The starting design was a nanobody set against a largely helical face of its target, a putative PIN-family toxin from a Chloroflexota toxin-antitoxin system. All structures were computed, as was every verdict on whether an edit helped binding; nothing was measured.

Target sequence: MFEDVTVLRTTNDTNVWVSGINWPLGNAGRVLVALREGRYVHVTSLEILFEIARVLREYFDFSDEDAYQWFQEIGELSEVVLPVERIHAIDADPTDDKFLECALTGRCDYIVSGDRHLLDLRSYRNVEILTVAAFLERLAGPLR

Starting nanobody: EVQLVESGGGLVQAGGSLRLSCVASGITIEDYPMAWYRQPPGNERDWVATIGGDDIFKADSVKGRFTVSRDNAKNTLYLQMNSLEPEDTATYYCWDFLRNIWGQGTLVTVSS

Co-folded model of the target and the binder:
């Protein structure tokens, strides 16, 4: 008999995706593998999906076709939400507010990020903000 | 009822132009990524272009020749096709990526 099993819900920031795609054997890559294995639920938004694709094209020289293929794959692996609440919590980089908006709309447990502006919040409305390494430790814990 | 309806297909000579329309009813396409796909005779459906917000992605085979746009007031997606080649002959479909809704298709035939 299995005890109550809670599937963790996360919003991974853009750089977690970009790093995992370009360096699949690193810690961000391990987060992406864990998703493909069904070990947690990923929540994203259209704003985040388009930002990932844009970064791949502009900074990593991905073709439109390759970037769009990742856009589709991430969307298929994820629960895609349409946030309606606009949040203004990160004055130093307001473009990071979209991760808070997404995670709240998706009722996430975590935001996984390497961005100091997000990490300095530590949490927002019961959403905990973790590094990649900290999230990997959570996946290795009792929920395994 | 939710529908995507393509129109504007037809017969055109190589080098010519066509503008396809995809009118949505029962849903609003604003804020949703919308795509064009095409299915050449006897072949699989191929991606042509996607538009979402400020971002546009195009297959290499249509770059510089095709333009995707939308008119939110008319709830309509467009594909402007210029410099058409016989290889562009296909049934063209519009697709709502997130809701997984396809149109019925409109046939484009490009004669040499």
């Amino acid at each position: 008999m299995f005890e109550d099993v809670t599937v963790l819900r996360t919003t991974n920031d853009t750089n977690v995706w970009v790093s995992g795609i370009n360096w699949p054997l690193g810690n961000a890559g391990r987060v992406l593998v864990a998703l493909r294995e069904g070990r947690y639920v990923h929540v994203t938004s259209l704003e985040i999906l388009f930002e990932i694709a844009r970064v791949l094209r502009e900074y990593f020289d991905f073709s439109d076709e390759d970037a769009y293929q990742w856009f589709q794959e991430i969307g298929e692996l994820s629960e895609v939400v349409l946030p309606v609440e606009r949040i203004h919590a990160i004055d130093a980089d307001p473009t990071d507010d979209k991760f808070l908006e997404c995670a709240l709309t998706g009722r996430c447990d975590y935001i996984v990020s390497g961005d100091r502006h997000l990490l300095d919040l530590r949490s927002y409305r019961n959403v905990e903000i973790l590094t990649v390494a900290a999230f990997l430790e959570r996946l290795a814990g009792p929920l395994r | 009822e939710v529908q995507l309806v393509e129109s504007g297909g037809g017969l055109v000579q190589a080098g010519g132009s066509l503008r396809l329309s995809c009118v949505a009813s029962g849903i609003t396409i604003e804020d949703y990524p919308m795509a064009w796909y095409r299915q050449p005779p006897g072949n699989e459906r191929d991606w042509v272009a996607t538009i979402g917000g400020d971002d546009i992605f195009k297959a290499d085979s249509v770059k510089g020749r095709f333009t995707v746009s939308r008119d939110n007031a008319k709830n309509t997606l467009y594909l402007q096709m210029n410099s058409l080649e016989p290889e562009d002959t296909a049934t063209y479909y519009c697709w709502d990526f997130l809701r997984n809704i396809w149109g019925q298709g409109t046939l484009v035939t490009v004669s040499s």

Residues are numbered sequentially along each chain, not by an antibody scheme. The binder's CDR2 lay across target F50, R54 and R57 and reached target D64. CDR1 and CDR3 covered a hydrophobic patch including target L46, F71, V80 and L82, while the framework met target D64, E65, Y68 and Q72. Every edit below was made in the binder.

The first variant was K58Y in CDR2, where the lysine's backbone hydrogen-bonded to target D64. It was favored by the calculation and became the current lead. Tyrosine kept the same backbone bond, so the contacts did not explain the gain.

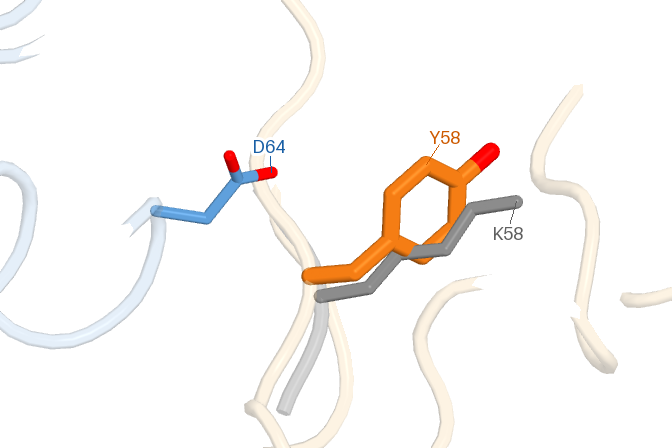
K58Y beside target D64, with the old side chain in gray, the new one in orange and target residues in blue. In every panel, a dashed line is a polar contact in that particular model; the text follows the consensus of the predictions, so the two can differ.

Y58H and A59P came next, replacing that tyrosine and a CDR2 alanine that grazed target E65. The pair was computed to be strongly unfavorable. H58 still bonded to target D64, but binder D60 lost its backbone bond and packing with target E65. Proline restricts the backbone and may have displaced its neighbor, though neither edit was tested alone.

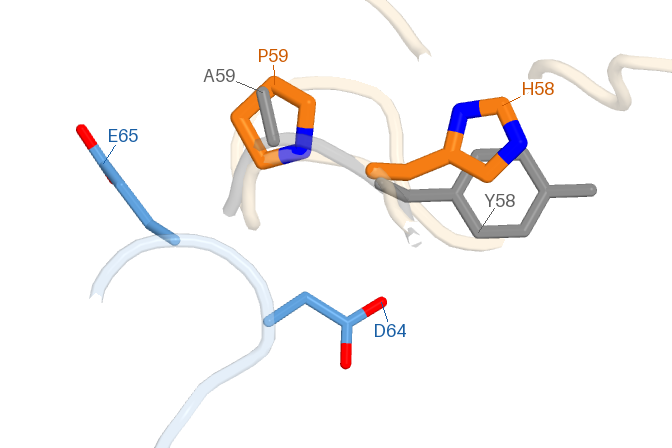
Y58H and A59P near target D64 and E65.

D31L changed a CDR1 residue with no steady target contact, and G52Y a CDR2 glycine that only brushed target F50. This variant was a better predicted binder and became the current lead. Y52 settled against target L46 and F50, while L31 remained out of contact. Covering that hydrophobic surface with a ring was the likelier source of the gain, although D31L may have contributed.

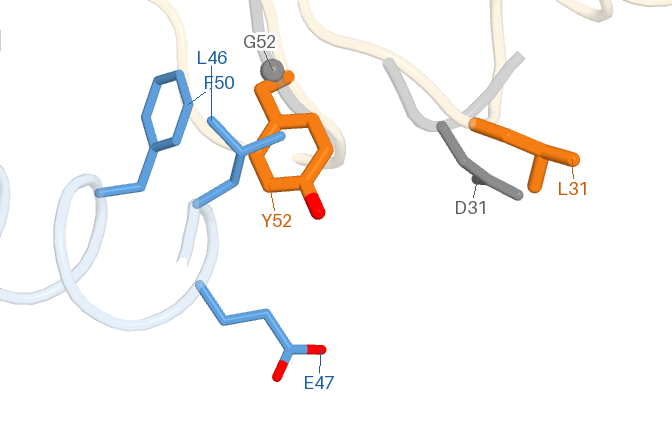
G52Y and D31L, with target L46, E47 and F50.

F57M replaced a CDR2 phenylalanine nestled among target F50, A53, R57, D64 and Y68. Predicted binding was essentially unchanged, and the edit was not kept. Methionine reached the same residues, suggesting that a flexible hydrophobic chain could stand in for the ring.

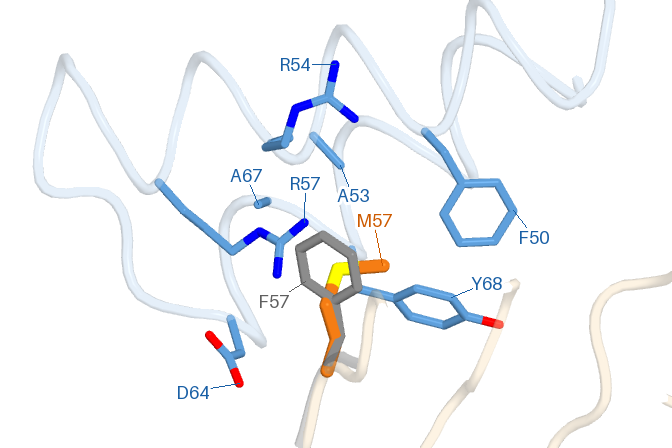
F57M amid target F50, A53, R57, D64 and Y68.

Another variant combined D55V, Y58W and F97I. In CDR2, D55 had touched target F50 and formed a salt bridge with target R54, and Y58 had bonded to target D64; in CDR3, F97 had rested on target L46 and F71. The variant was predicted to bind much more weakly. W58 kept the backbone bond, but V55 only skimmed target R54 and R57, and I97 only target Y68. Lost packing was a plausible cause, with no single edit clearly responsible.

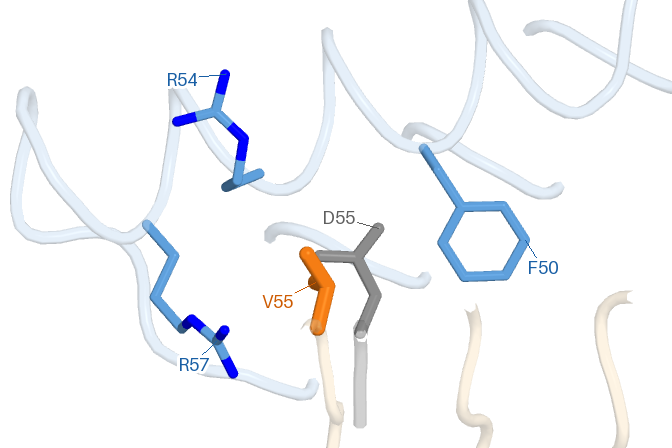
D55V near target F50, R54 and R57.

P33A altered a CDR1 proline lying against target L46 and F50. The calculation rated it about level with the current lead, which stayed in place. Alanine touched the same residues, so the proline ring appeared dispensable.

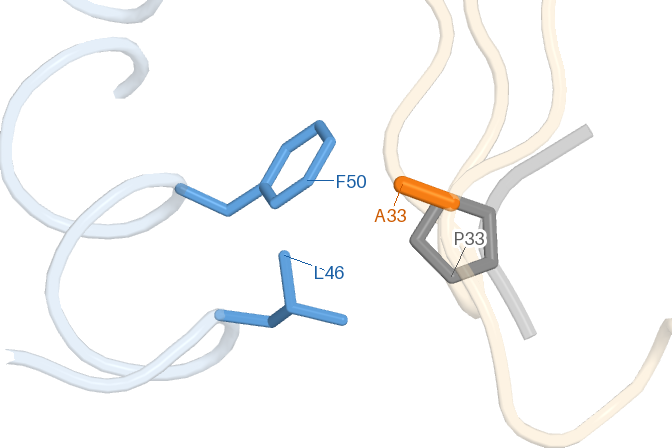
P33A beside target L46 and F50.

Y52W, D55M and Y58N changed the CDR2 residues that covered target L46 and F50, paired with target R54 and bonded to target D64, respectively. Together they underperformed in silico. W52 extended to target E47, M55 lay against target F50 and R54 without a salt bridge, and N58 kept the backbone bond. The extra reach brought no net benefit, but the cost could not be assigned to one edit.

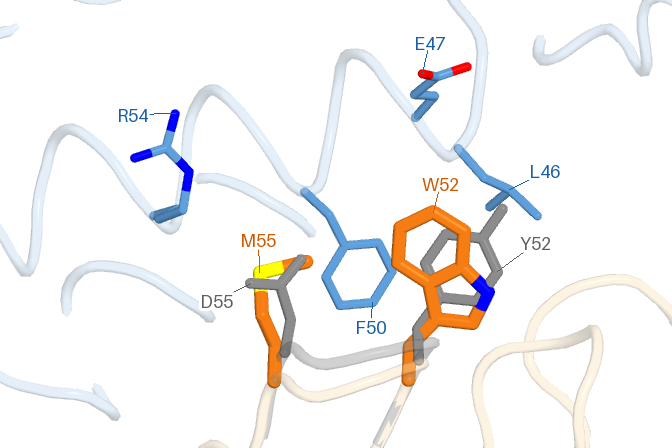
Y52W and D55M, with target L46, E47, F50 and R54.

In CDR1, Y32H was paired with P33A. Y32 had no steady contact in the current lead, and P33 touched target L46 and F50. The pair was computed to be roughly neutral and was set aside. H32 made no lasting contact and A33 preserved the packing, consistent with the earlier tolerance of alanine.

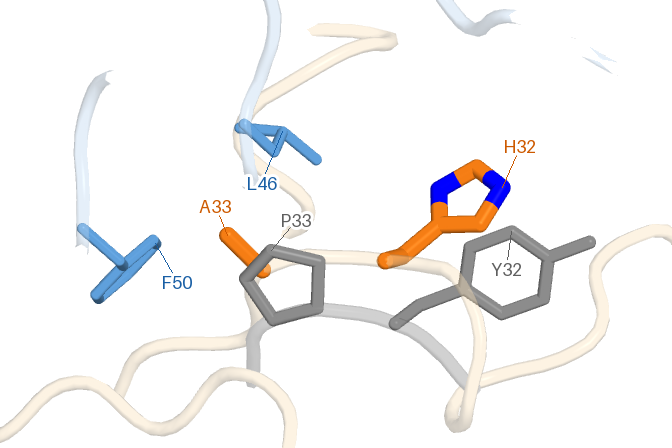
P33A and Y32H, with target L46 and F50.

N100Q lengthened a CDR3 side chain that had no regular partner on the target. It made little difference to predicted binding and was not retained. Glutamine also stayed clear of the target, which probably explained the indifference.

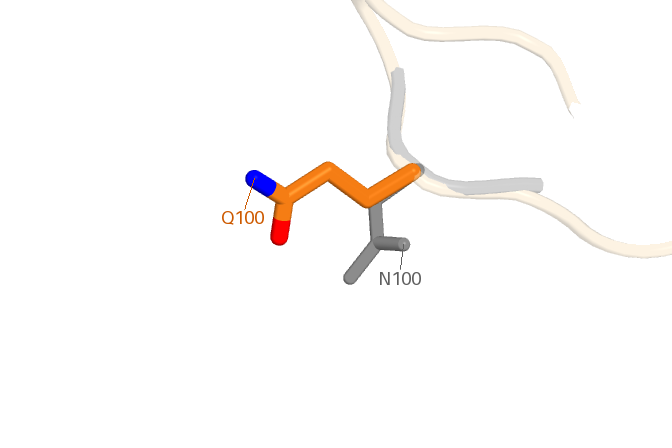
N100Q, with no target residue close enough to be drawn.

F57R replaced the phenylalanine held among target F50, A53, R57, D64 and Y68. The calculation strongly disfavored it, and the binder could no longer be placed reliably. Since methionine had been tolerated, the likely problem was burying a positive charge in a largely hydrophobic site beside the target's own R57.

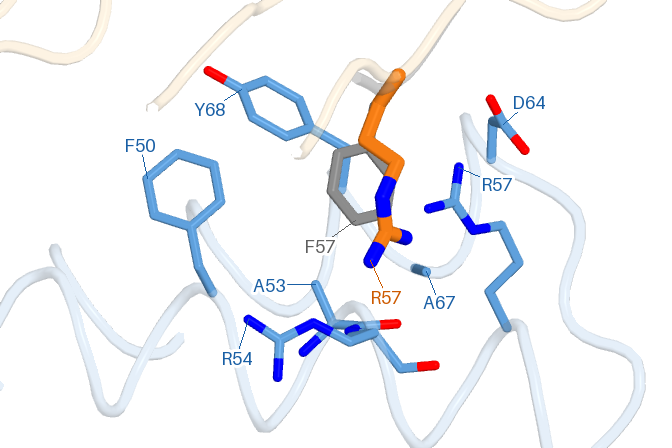
F57R laid onto the current lead's pose, among target F50, A53, R57, D64 and Y68.

T50A, D55E and Y58F were then tried together in CDR2. T50 had touched target F50 and Y68 and hydrogen-bonded to the latter, D55 had paired with target R54, and Y58 had bonded to target D64. The result was a far poorer predicted binder. F58 kept its backbone bond, but A50 lost the bond to target Y68, and E55 switched to target R57 while approaching the like-charged target E58. The missing hydroxyl and the repulsion could both have mattered.

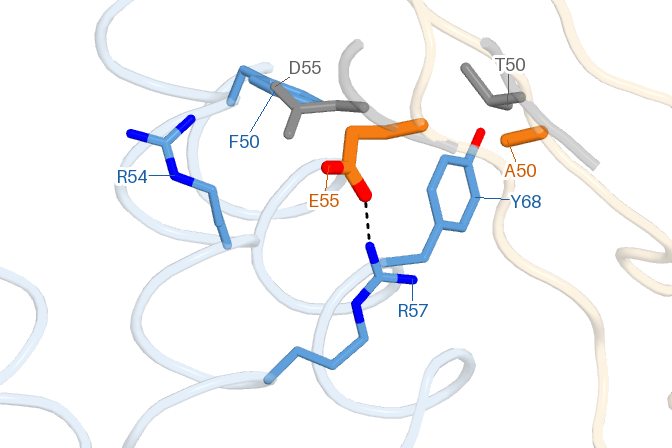
D55E and T50A, with target F50, R54, R57 and Y68.

D55I alone replaced the aspartate that touched target F50 and paired with target R54. It performed about as well in silico, leaving the current lead unchanged. Isoleucine leaned on both residues, perhaps making up in packing what it lost in charge pairing. Losing this salt bridge was therefore unlikely, by itself, to explain the earlier setbacks.

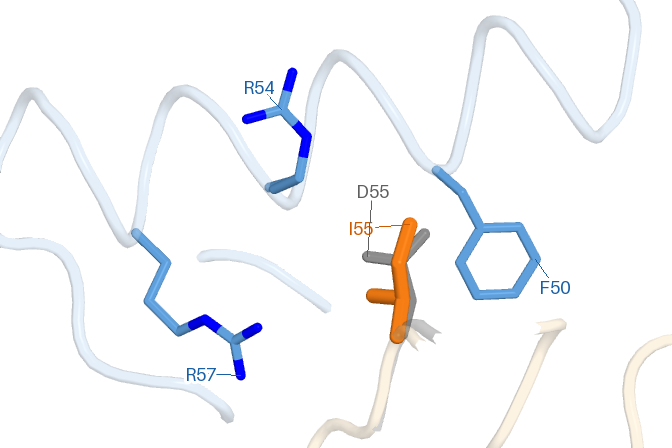
D55I near target F50, R54 and R57.

F57T was combined with L98Y, changing the phenylalanine between target F50 and Y68 and a CDR3 leucine touching target L82. The variant was predicted to bind far more weakly, and no dependable arrangement of the complex emerged. Threonine may have been too short and polar for its site, though the larger tyrosine could also have interfered.

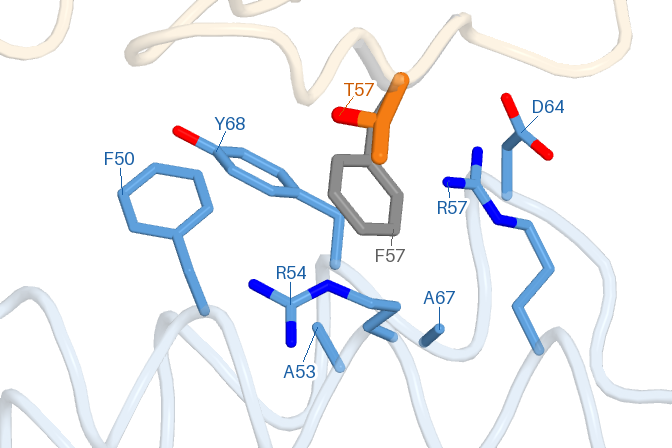
F57T laid onto the current lead's pose, near target F50, A53, R57, D64 and Y68.

T50R, F57G and Y58N altered the CDR2 residues that bonded to target Y68, filled the site beside target F50 and bonded to target D64, respectively. This combination was heavily disfavored by the calculation, with the binder's position left uncertain. Glycine presumably emptied the hydrophobic site and arginine may have crowded target Y68, but their effects were not separated.

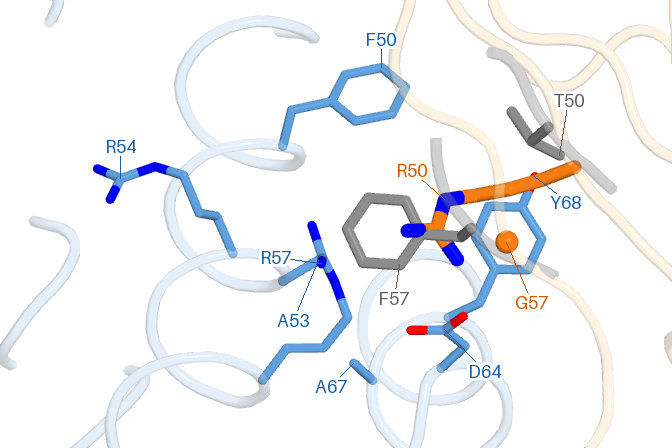
F57G and T50R, with target F50, A53, R57, D64 and Y68.

T28P, at a CDR1 position without steady contact, was joined by P33A and F57M, whose original residues touched target L46 and F50 and the site between target F50 and Y68, respectively. The variant outperformed the current lead in silico and replaced it. A33 and M57 kept those contacts, while P28 made none. Binder Y32 regained target L82, and framework Y37 hydrogen-bonded to target Y68 and Q72. Because P33A and F57M had each been neutral alone, the gain may have come from their combination or from proline stiffening CDR1.

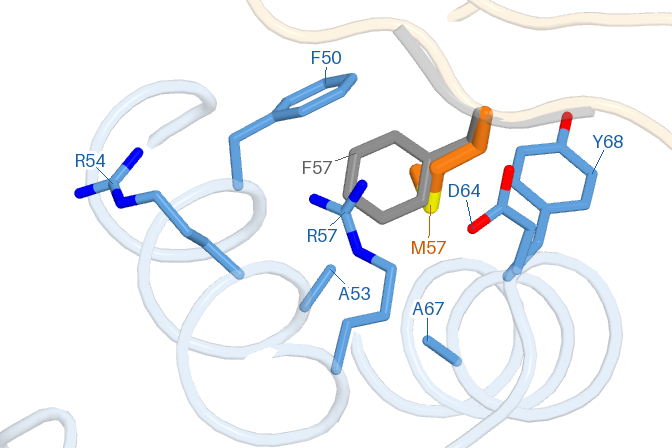
F57M amid target F50, A53, R57, D64 and Y68.

Y32H and G53E changed the CDR1 tyrosine now resting on target L82 and a CDR2 glycine with no steady contact. Computed binding stayed about the same, and neither edit was adopted. H32 only grazed target L46 and L82, and E53 sat near the like-charged target E47, apparently at little net cost.

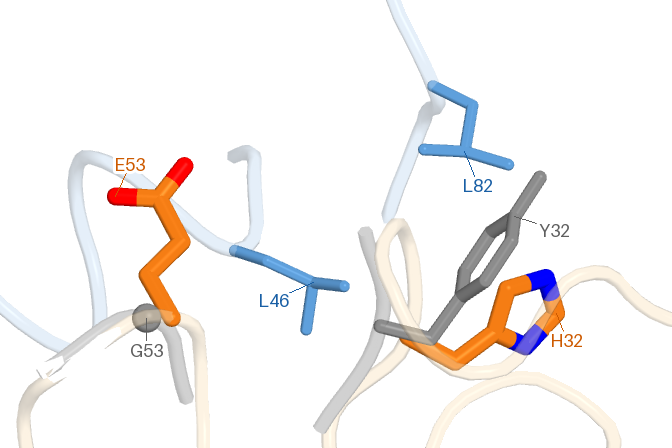
Y32H and G53E, with target L46 and L82.

The best design overall carried T28P, D31L, P33A, G52Y, F57M and K58Y. It had a confidently modelled interface and was predicted to bind much more tightly than the start.

Final nanobody: EVQLVESGGGLVQAGGSLRLSCVASGIPIELYAMAWYRQPPGNERDWVATIYGDDIMYADSVKGRFTVSRDNAKNTLYLQMNSLEPEDTATYYCWDFLRNIWGQGTLVTVSS

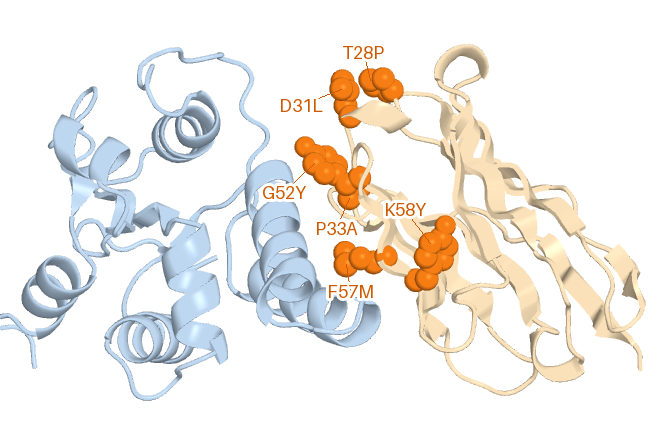
The whole final complex, with the target in pale blue, the binder in pale orange and side chains that differ from the start as orange spheres.

Overall, the predictions favored hydrophobic coverage of target L46 and F50, provided by tyrosine at binder position 52 and proline or alanine at 33. Position 57 needed a sizeable nonpolar side chain, phenylalanine or methionine, between target F50 and Y68. Position 55 accepted aspartate or isoleucine, and tyrosine was preferred to lysine at 58, whose bond to target D64 ran through the backbone. The best design also retained binder T50 and Y37 as hydrogen-bond partners for target Y68, framework contacts with target D64 and E65, and hydrophobic F97 and L98 over target F71 and V80.

The clearest thing to avoid was arginine at binder position 57. The predictions also disfavored variants with small residues at 57, proline at 59, or replacements of T50, F97 or L98, although those edits were only seen in combination with others.